Interface mutations in a minibinder against a DUF309 protein

The binder covers a mostly helical surface of the DUF309 domain-containing protein from Marinococcus halophilus, where aromatic and aliphatic side chains lie alongside an acidic stretch and several arginines. It is a 63-residue minibinder with three helices. All structures and effects described here are predictions, and none has been tested in the laboratory.

Target sequence: MYPDAYILFLVEFHSTRDYFECHEILEDHWKETPSGKRDPVWPGLIQIAVGLYHERRGNLTGASKCLRNAFSILEPLPLRLQELGLDAERLALRIQKQLDHLGEPYQDMNLPIMDSGLEAQCQHLCEKKNMRWLQASPLEDTDLVHKHVLRDRSDIVHERDKQLRIRAKQRRSRHP

Starting binder sequence: SDEELEELLYELIEELEEYLREEGISEETVEAGVDYLYSRARKHGKDADDLIYSFQLVAAIYI

Predicted starting complex, target first:
């Protein structure tokens, strides 16, 4: 049985191509496990999504760093990747291919799902959400490609300003 | 303690700002990254190693 977050990650990764959403999904899943017991496979998959996010937006330095990190994290985990229904050998080759072609026109990577039951679950969830499985990245969608900057941040800015005021007040109280 | 971890978070954010500036990242993107990390990395675990790793993982989308 696959975690719900993993299935949702696979669906977003292969349908909307919203790699910003992909990293949030798996980060939240990864953090649910207590410190010291966290599974490194999740950071590895996160780094793939983040690497593709950077490549698609033209940040080749960030793409290279994240994809190399993903390879390093995942390379010693072939059995864990197999437990997640992925072809570990093909995944390593696809990451390397992506790295080798950095600087060329962007092409999507698909994760090599080898469990047909997993793929069927992803397709079913796509149908329920009115998404298209294996859709190409909408490269013209500026809000998606640059989501890290263009998303509405007003509630986050208010929380940041609040925390900065609290920190400044605390520092004055500690050092009168 | 929670106070020590919060201070560490602010230090990590300040280091990220400096790093991004040295790499020539736009001020708009630096501001967006700072906002995001204040919001998201505060949901870290209970010790400094966990905070540092979680921070680096979250920050990767802004490098």
């Amino acid at each position: 049985m696959y975690p719900d977050a993993y299935i949702l990650f696979l669906v977003e990764f292969h349908s909307t191509r919203d790699y910003f959403e992909c990293h949030e999904i798996l980060e939240d899943h990864w953090k649910e496990t207590p410190s010291g017991k966290r599974d490194p496979v999740w950071p590895g998959l996160i780094q793939i999504a983040v690497g593709l996010y950077h490549e698609r937006r033209g940040n080749l330095t960030g793409a290279s760093k994240c994809l190399r990190n993903a390879f390093s994290i995942l390379e010693p985990l072939p059995l864990r990747l197999q437990e997640l229904g992925l072809d570990a050998e093909r995944l390593a080759l696809r990451i390397q291919k992506q790295l080798d072609h950095l600087g060329e026109p962007y092409q999507d990577m698909n994760l090599p799902i080898m469990d047909s039951g997993l793929e069927a679950q992803c397709q079913h969830l796509c149908e329920k959400k009115n998404m298209r499985w294996l859709q190409a990245s909408p490269l013209e969608d500026t809000d998606l490609v640059h989501k890290h900057v263009l998303r509405d941040r007003s509630d986050i800015v208010h929380e940041r300003d609040k925390q900065l005021r609290i920190r400044a007040k605390q520092r004055r109280s500690r050092h009168p | 303690s929670d106070e020590e971890l919060e201070e560490l978070l602010y230090e990590l954010i300040e280091e990220l700002e400096e790093y991004l500036r040295e790499e020539g990242i736009s001020e708009e993107t630096v501001e967006a990254g700072v906002d995001y990390l204040y919001s998201r990395a505060r949901k870290h675990g209970k010790d400094a190693d966990d905070l540092i790793y979680s921070f680096q993982l979250v920050a990767a989308i802004y490098i």

Every mutation is in the binder. Each mutant is built on and compared with the baseline, the best design up to that point.

The first mutant combines p.Tyr10Leu in helix 1 with p.Tyr36Ile in helix 2. Binder Tyr10 rests on target Arg167, while Tyr36 lies against target Phe20, His23, Glu24 and Arg151 and hydrogen-bonds to His23 and Glu24. Computed binding goes down sharply, and the pair is dropped. The mutant cannot be placed reliably on the target. Losing the ring and hydroxyl of Tyr36 is a plausible cause, but neither mutation is tested alone.

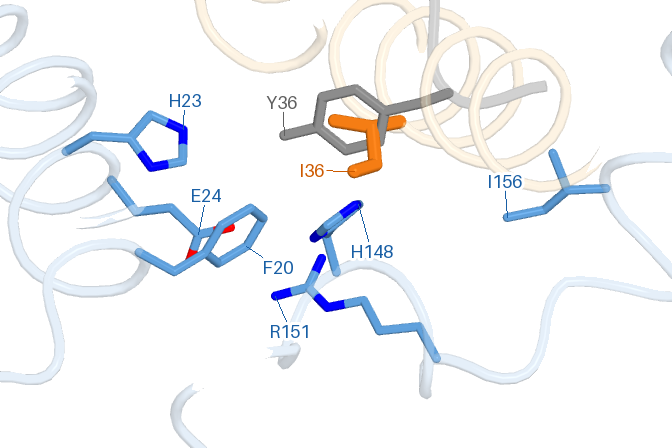
The p.Tyr36Ile site, with the old side chain gray, the new one orange, and target residues including Phe20, His23, Glu24 and Arg151 blue. In every panel, a dashed line is a polar contact in that particular model; a bond that most other predictions lack is treated as absent in the text.

The mutation p.Glu23Gln neutralizes a helix 1 residue that has no stable contact with the target. It is predicted to be harmless but brings no gain, so the baseline stays. Glutamine also finds no partner, which probably explains the indifference.

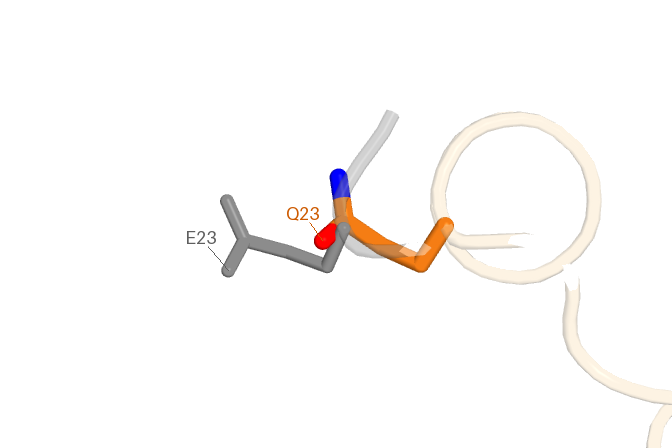
The p.Glu23Gln site, with no target residue near enough to show.

Next, p.Glu23Gln returns with p.Ile25Lys in a loop and p.Ser54Thr in helix 3. Of the old residues, only Ser54 engages the target, touching its Trp30 and hydrogen-bonding to its Lys31. Predicted affinity is higher, and all three mutations enter the baseline. Binder Thr54 keeps the hydrogen bond, and Lys25 grazes target Asn59. Elsewhere, binder Lys43 and His44 gain bonds to target Asp28, while binder Asp50 and Leu57 lose some packing. The benefit may come from this resettling and cannot be assigned to one mutation.

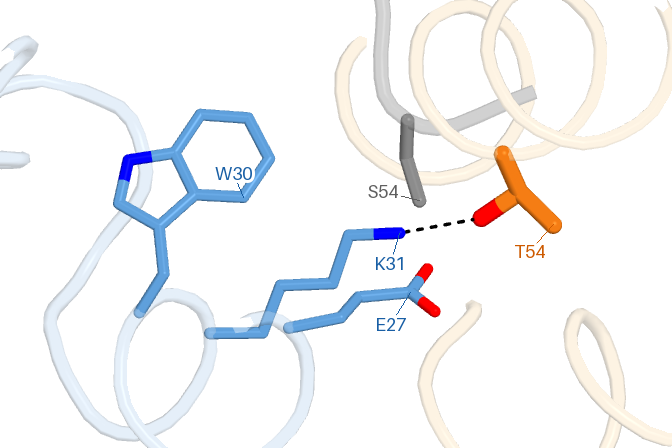
The p.Ser54Thr site with target Glu27, Trp30 and Lys31.

In the loop before helix 3, p.Asp47Ser replaces an aspartate that hydrogen-bonds to target Ser35. The change is predicted to improve binding and is carried forward. Serine makes no lasting contact with the target, so the contacts do not explain the gain.

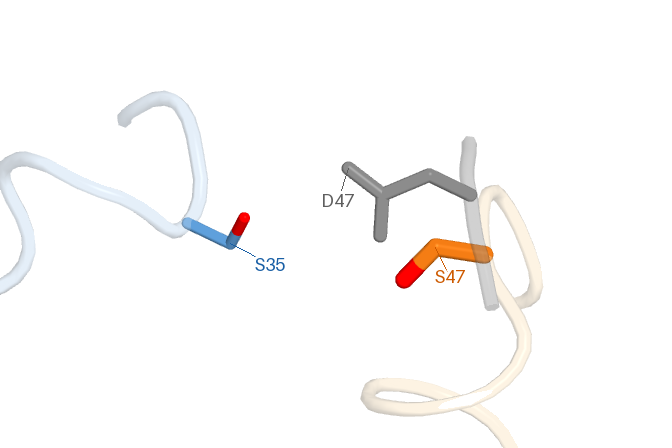
The p.Asp47Ser site with target Ser35.

Another mutant pairs p.Arg42Lys in helix 2 with p.Ile63Gln at the C-terminus. Binder Arg42 forms a salt bridge with target Glu159 and touches Gln163, while the Ile63 backbone hydrogen-bonds to target Asn59. Computed binding goes up, and both mutations are kept. Lys42 has no steady partner, but Gln63 retains the backbone bond, adds one to target Arg57 and rests on target Gly62. The backbone of binder Ile61 also gains a bond to target His54. Better anchoring of the tail may be responsible, although the two mutations are not separated.

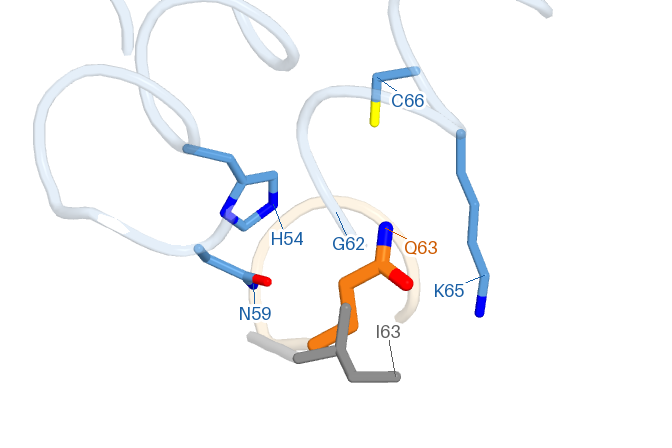
The p.Ile63Gln site with target His54, Asn59, Gly62, Lys65 and Cys66.

In helix 3, p.Asp50Pro replaces an aspartate that forms a salt bridge with target Arg38. Predicted affinity is much lower, and the baseline stands. Proline only brushes target Lys31 and Ser35, and binder Thr29 and Gln63 lose contacts farther away. Besides removing the charge, proline may distort the helix, since it lacks a backbone amide hydrogen.

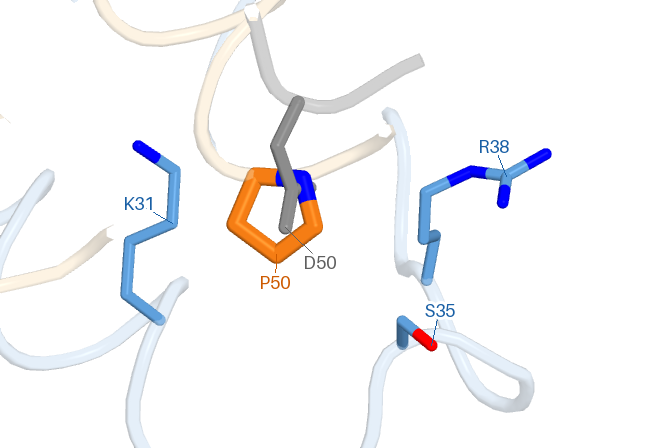
The p.Asp50Pro site with target Lys31, Ser35 and Arg38.

The mutation p.Glu6Arg reverses a charge in helix 1, at a position with no regular target partner. Computed binding is essentially unchanged, and glutamate is retained. Arginine likewise stays unengaged, suggesting that charge matters little here.

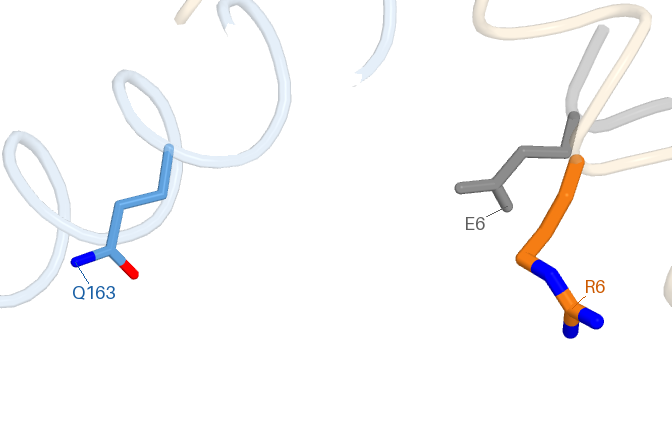
The p.Glu6Arg site with target Gln163.

With p.Asp50Gly, the aspartate paired with target Arg38 gives way to the smallest residue. This is predicted to be harmful, though less so than proline, and is not adopted. Glycine makes only glancing contact with target Lys31. The lost salt bridge is a likely cost shared by both replacements, though glycine is also a poor helix former.

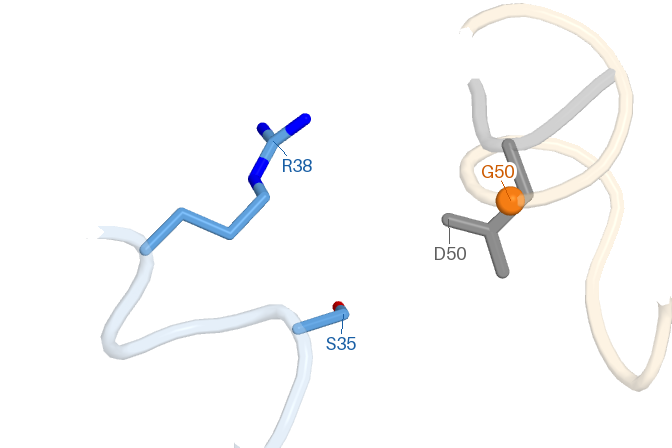
The p.Asp50Gly site with target Ser35 and Arg38.

One turn along helix 3, p.Tyr53Asp replaces a ring that lies against target Trp30. The mutation is predicted to be helpful and joins the baseline. Aspartate still touches Trp30 and, alongside binder Asp50, forms a salt bridge with target Arg38. Complementing that positive charge appears to be worth more than aromatic bulk.

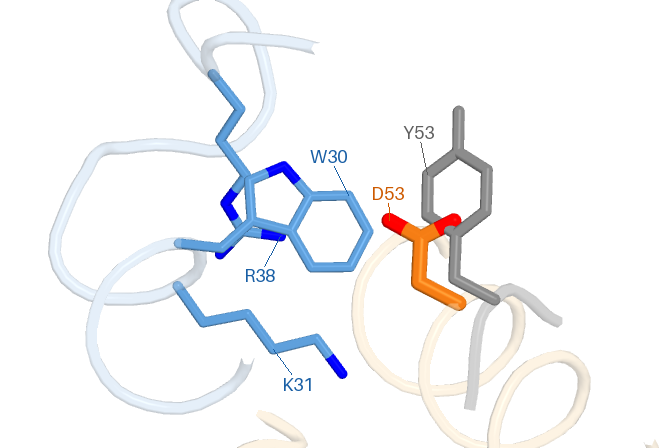
The p.Tyr53Asp site with target Trp30, Lys31 and Arg38.

The next mutant carries p.Gln23Arg and p.Ala32Gly. Binder Gln23 now skims target Lys65, and Ala32 in helix 2 sits against target Val149 and Arg153. Computed binding goes down, so neither is kept. Arg23 brings a positive charge near target Lys65, and Gly32 loses the packing that alanine supplied. Repulsion, lost packing or a more flexible helix could each contribute.

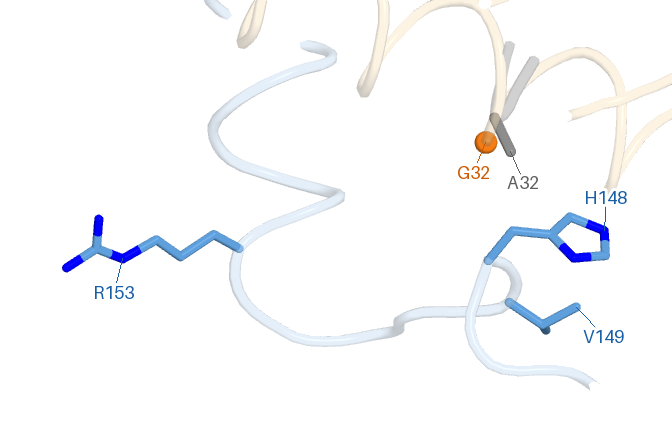
The p.Ala32Gly site with target His148, Val149 and Arg153.

At the end of helix 3, p.Tyr62Val replaces a tyrosine that leans on target His148 and hydrogen-bonds to its backbone. Predicted affinity is lower, and tyrosine stays. Valine still touches His148 but has no hydroxyl for the hydrogen bond, a likely reason for the decline. Binder Tyr36 also loses contact with target Arg151.

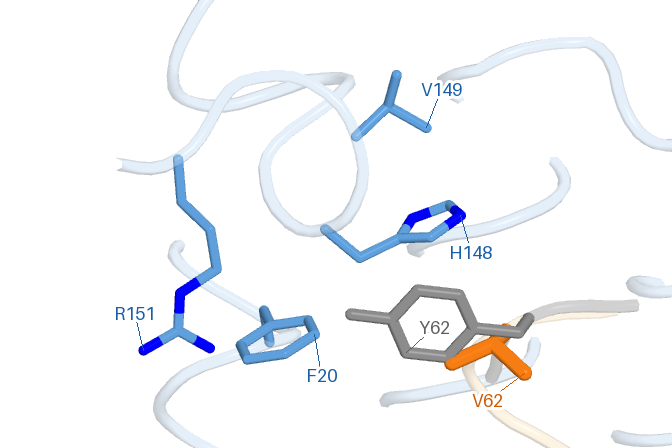
The p.Tyr62Val site with target Phe20, His148, Val149 and Arg151.

A triple mutant combines p.Glu14Asp in helix 1 with p.Asp50Met and p.Ile61Tyr in helix 3. Binder Glu14 has no stable partner in this baseline, Asp50 pairs with target Arg38, and Ile61 nestles against target Phe20, His23 and Val50. The set is predicted to impair binding severely and is discarded. Asp14 remains unengaged and Met50 loses the salt bridge, while Tyr61 keeps the old contacts, reaches target Tyr53 and bonds to the backbone of target Tyr19. The missing charge may outweigh these additions, or the larger ring may displace binder Leu57, which parts from target Trp30 and Ile46.

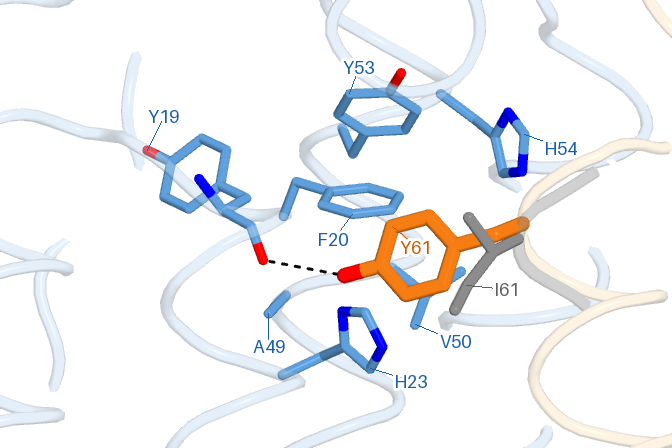
The p.Ile61Tyr site with target Tyr19, Phe20, His23, Val50, Tyr53 and His54.

The mutation p.Asp50Pro is tried again, now that binder Asp50 and Asp53 share target Arg38. Computed binding goes down steeply, leaving the baseline unchanged. Proline makes only faint contact with target Lys31, Ser35 and Arg38. The second aspartate apparently cannot make up for the lost salt bridge or any backbone strain.

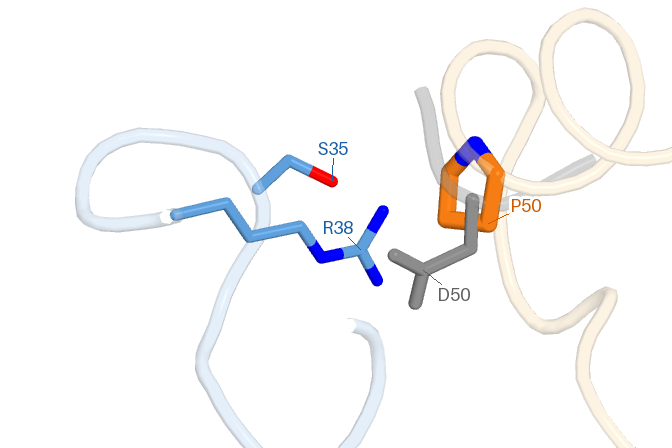
The p.Asp50Pro site with target Ser35 and Arg38.

In helix 2, p.Glu28Gln and p.Glu31Lys replace glutamates that lightly touch target Val149 and Arg153, respectively. The pair is predicted to be harmful and is set aside. Binder Gln28 settles against target Val149 and the new lysine grazes target Arg160, but binder Ala32 and Asp35 lose their hold on target Arg153. A less negative helix probably suits this arginine-rich region less well.

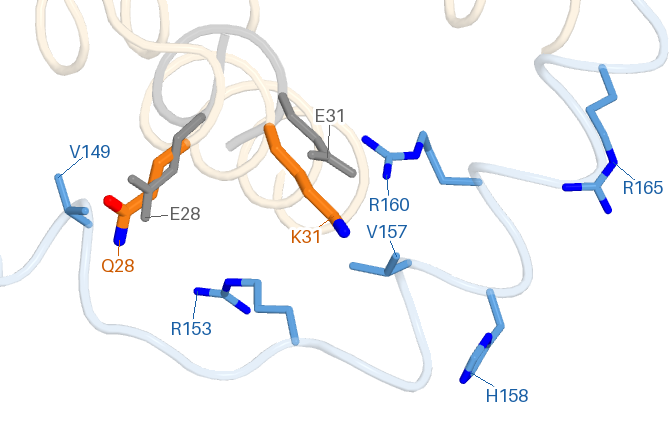
The p.Glu28Gln and p.Glu31Lys sites with target residues including Val149, Arg153, Val157 and Arg160.

Another pair is p.Arg40Met in helix 2 and p.Asp53Asn. Binder Arg40 forms salt bridges with target Glu24, Glu27 and Asp28, while Asp53 touches target Trp30 and pairs with Arg38. Predicted affinity is far lower, and both charged residues stay. Met40 lies against target Glu27 and Asn53 against target Trp30, but neither can form a salt bridge. Lost charge pairing is the likely cause, with each position's share unknown.

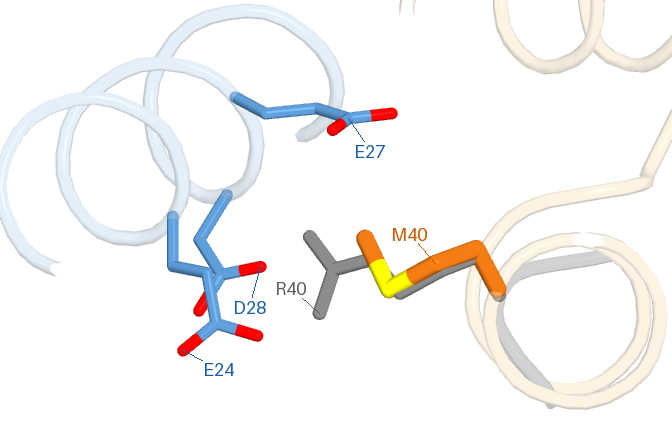
The p.Arg40Met site with target Glu24, Glu27 and Asp28.

Near the C-terminus, p.Ile61Asn accompanies p.Gln63Glu. Binder Ile61 contacts target Phe20, His23 and Val50, while Gln63 rests on target Gly62 and makes backbone bonds to Arg57 and Asn59. The combination is predicted to impair binding greatly and is not kept. These contacts persist, and Asn61 adds a hydrogen bond to target His23 and Glu63 a salt bridge to target Lys65, although binder Leu57 leaves target Ile46. The contacts hardly explain so large a drop. One possibility is the cost of stripping water from a polar amide in a largely hydrophobic site.

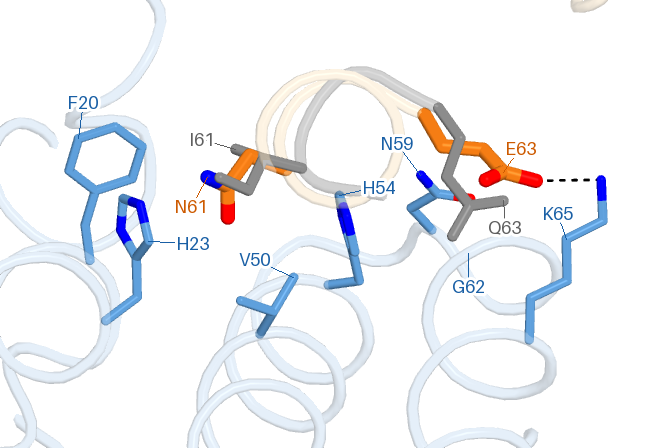
The p.Ile61Asn and p.Gln63Glu sites with target residues including Phe20, His23, Val50, Asn59 and Lys65.

The best design overall carries p.Glu23Gln, p.Ile25Lys, p.Arg42Lys, p.Asp47Ser, p.Tyr53Asp, p.Ser54Thr and p.Ile63Gln. Its predicted affinity is far higher than that of the starting binder, and its interface is modelled with confidence.

Final binder sequence: SDEELEELLYELIEELEEYLREQGKSEETVEAGVDYLYSRAKKHGKSADDLIDTFQLVAAIYQ

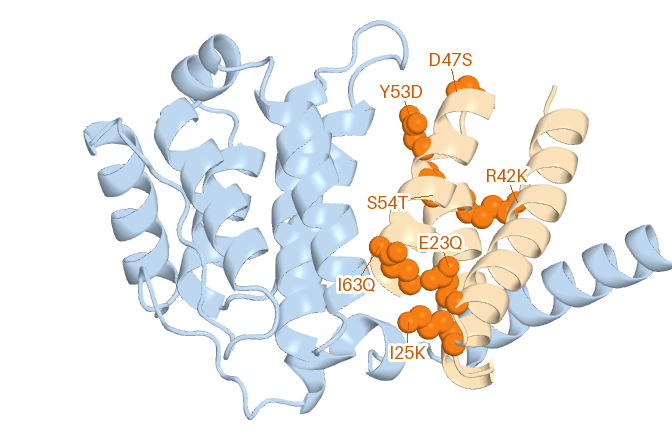
The final complex, with the target pale blue, the binder pale orange and side chains that differ from the start as orange spheres.

Against this target, the predictions favor nonpolar packing flanked by matched charges, supplied mainly by binder helices 2 and 3. For packing, they favor Tyr36 and an aliphatic Ile61 against target Phe20 and His23, a small Ala32 against target Val149, and Tyr62 bonding to the backbone of target His148. For charge, they favor aspartates at binder positions 50 and 53 beside target Arg38, Arg40 facing target Glu24, Glu27 and Asp28, and acidic residues near target Arg153. The best design also holds target Lys31 through Thr54 and anchors its tail through backbone hydrogen bonds. Among these positions, the evidence is most direct for 50, 53 and 62, which are each changed alone. The predictions disfavor neutralizing the salt bridges, placing proline or glycine in the contacting helices, and shrinking Tyr62. Less certainly, they disfavor a bulky or polar residue at binder position 61 and a positive charge at position 23 or 31.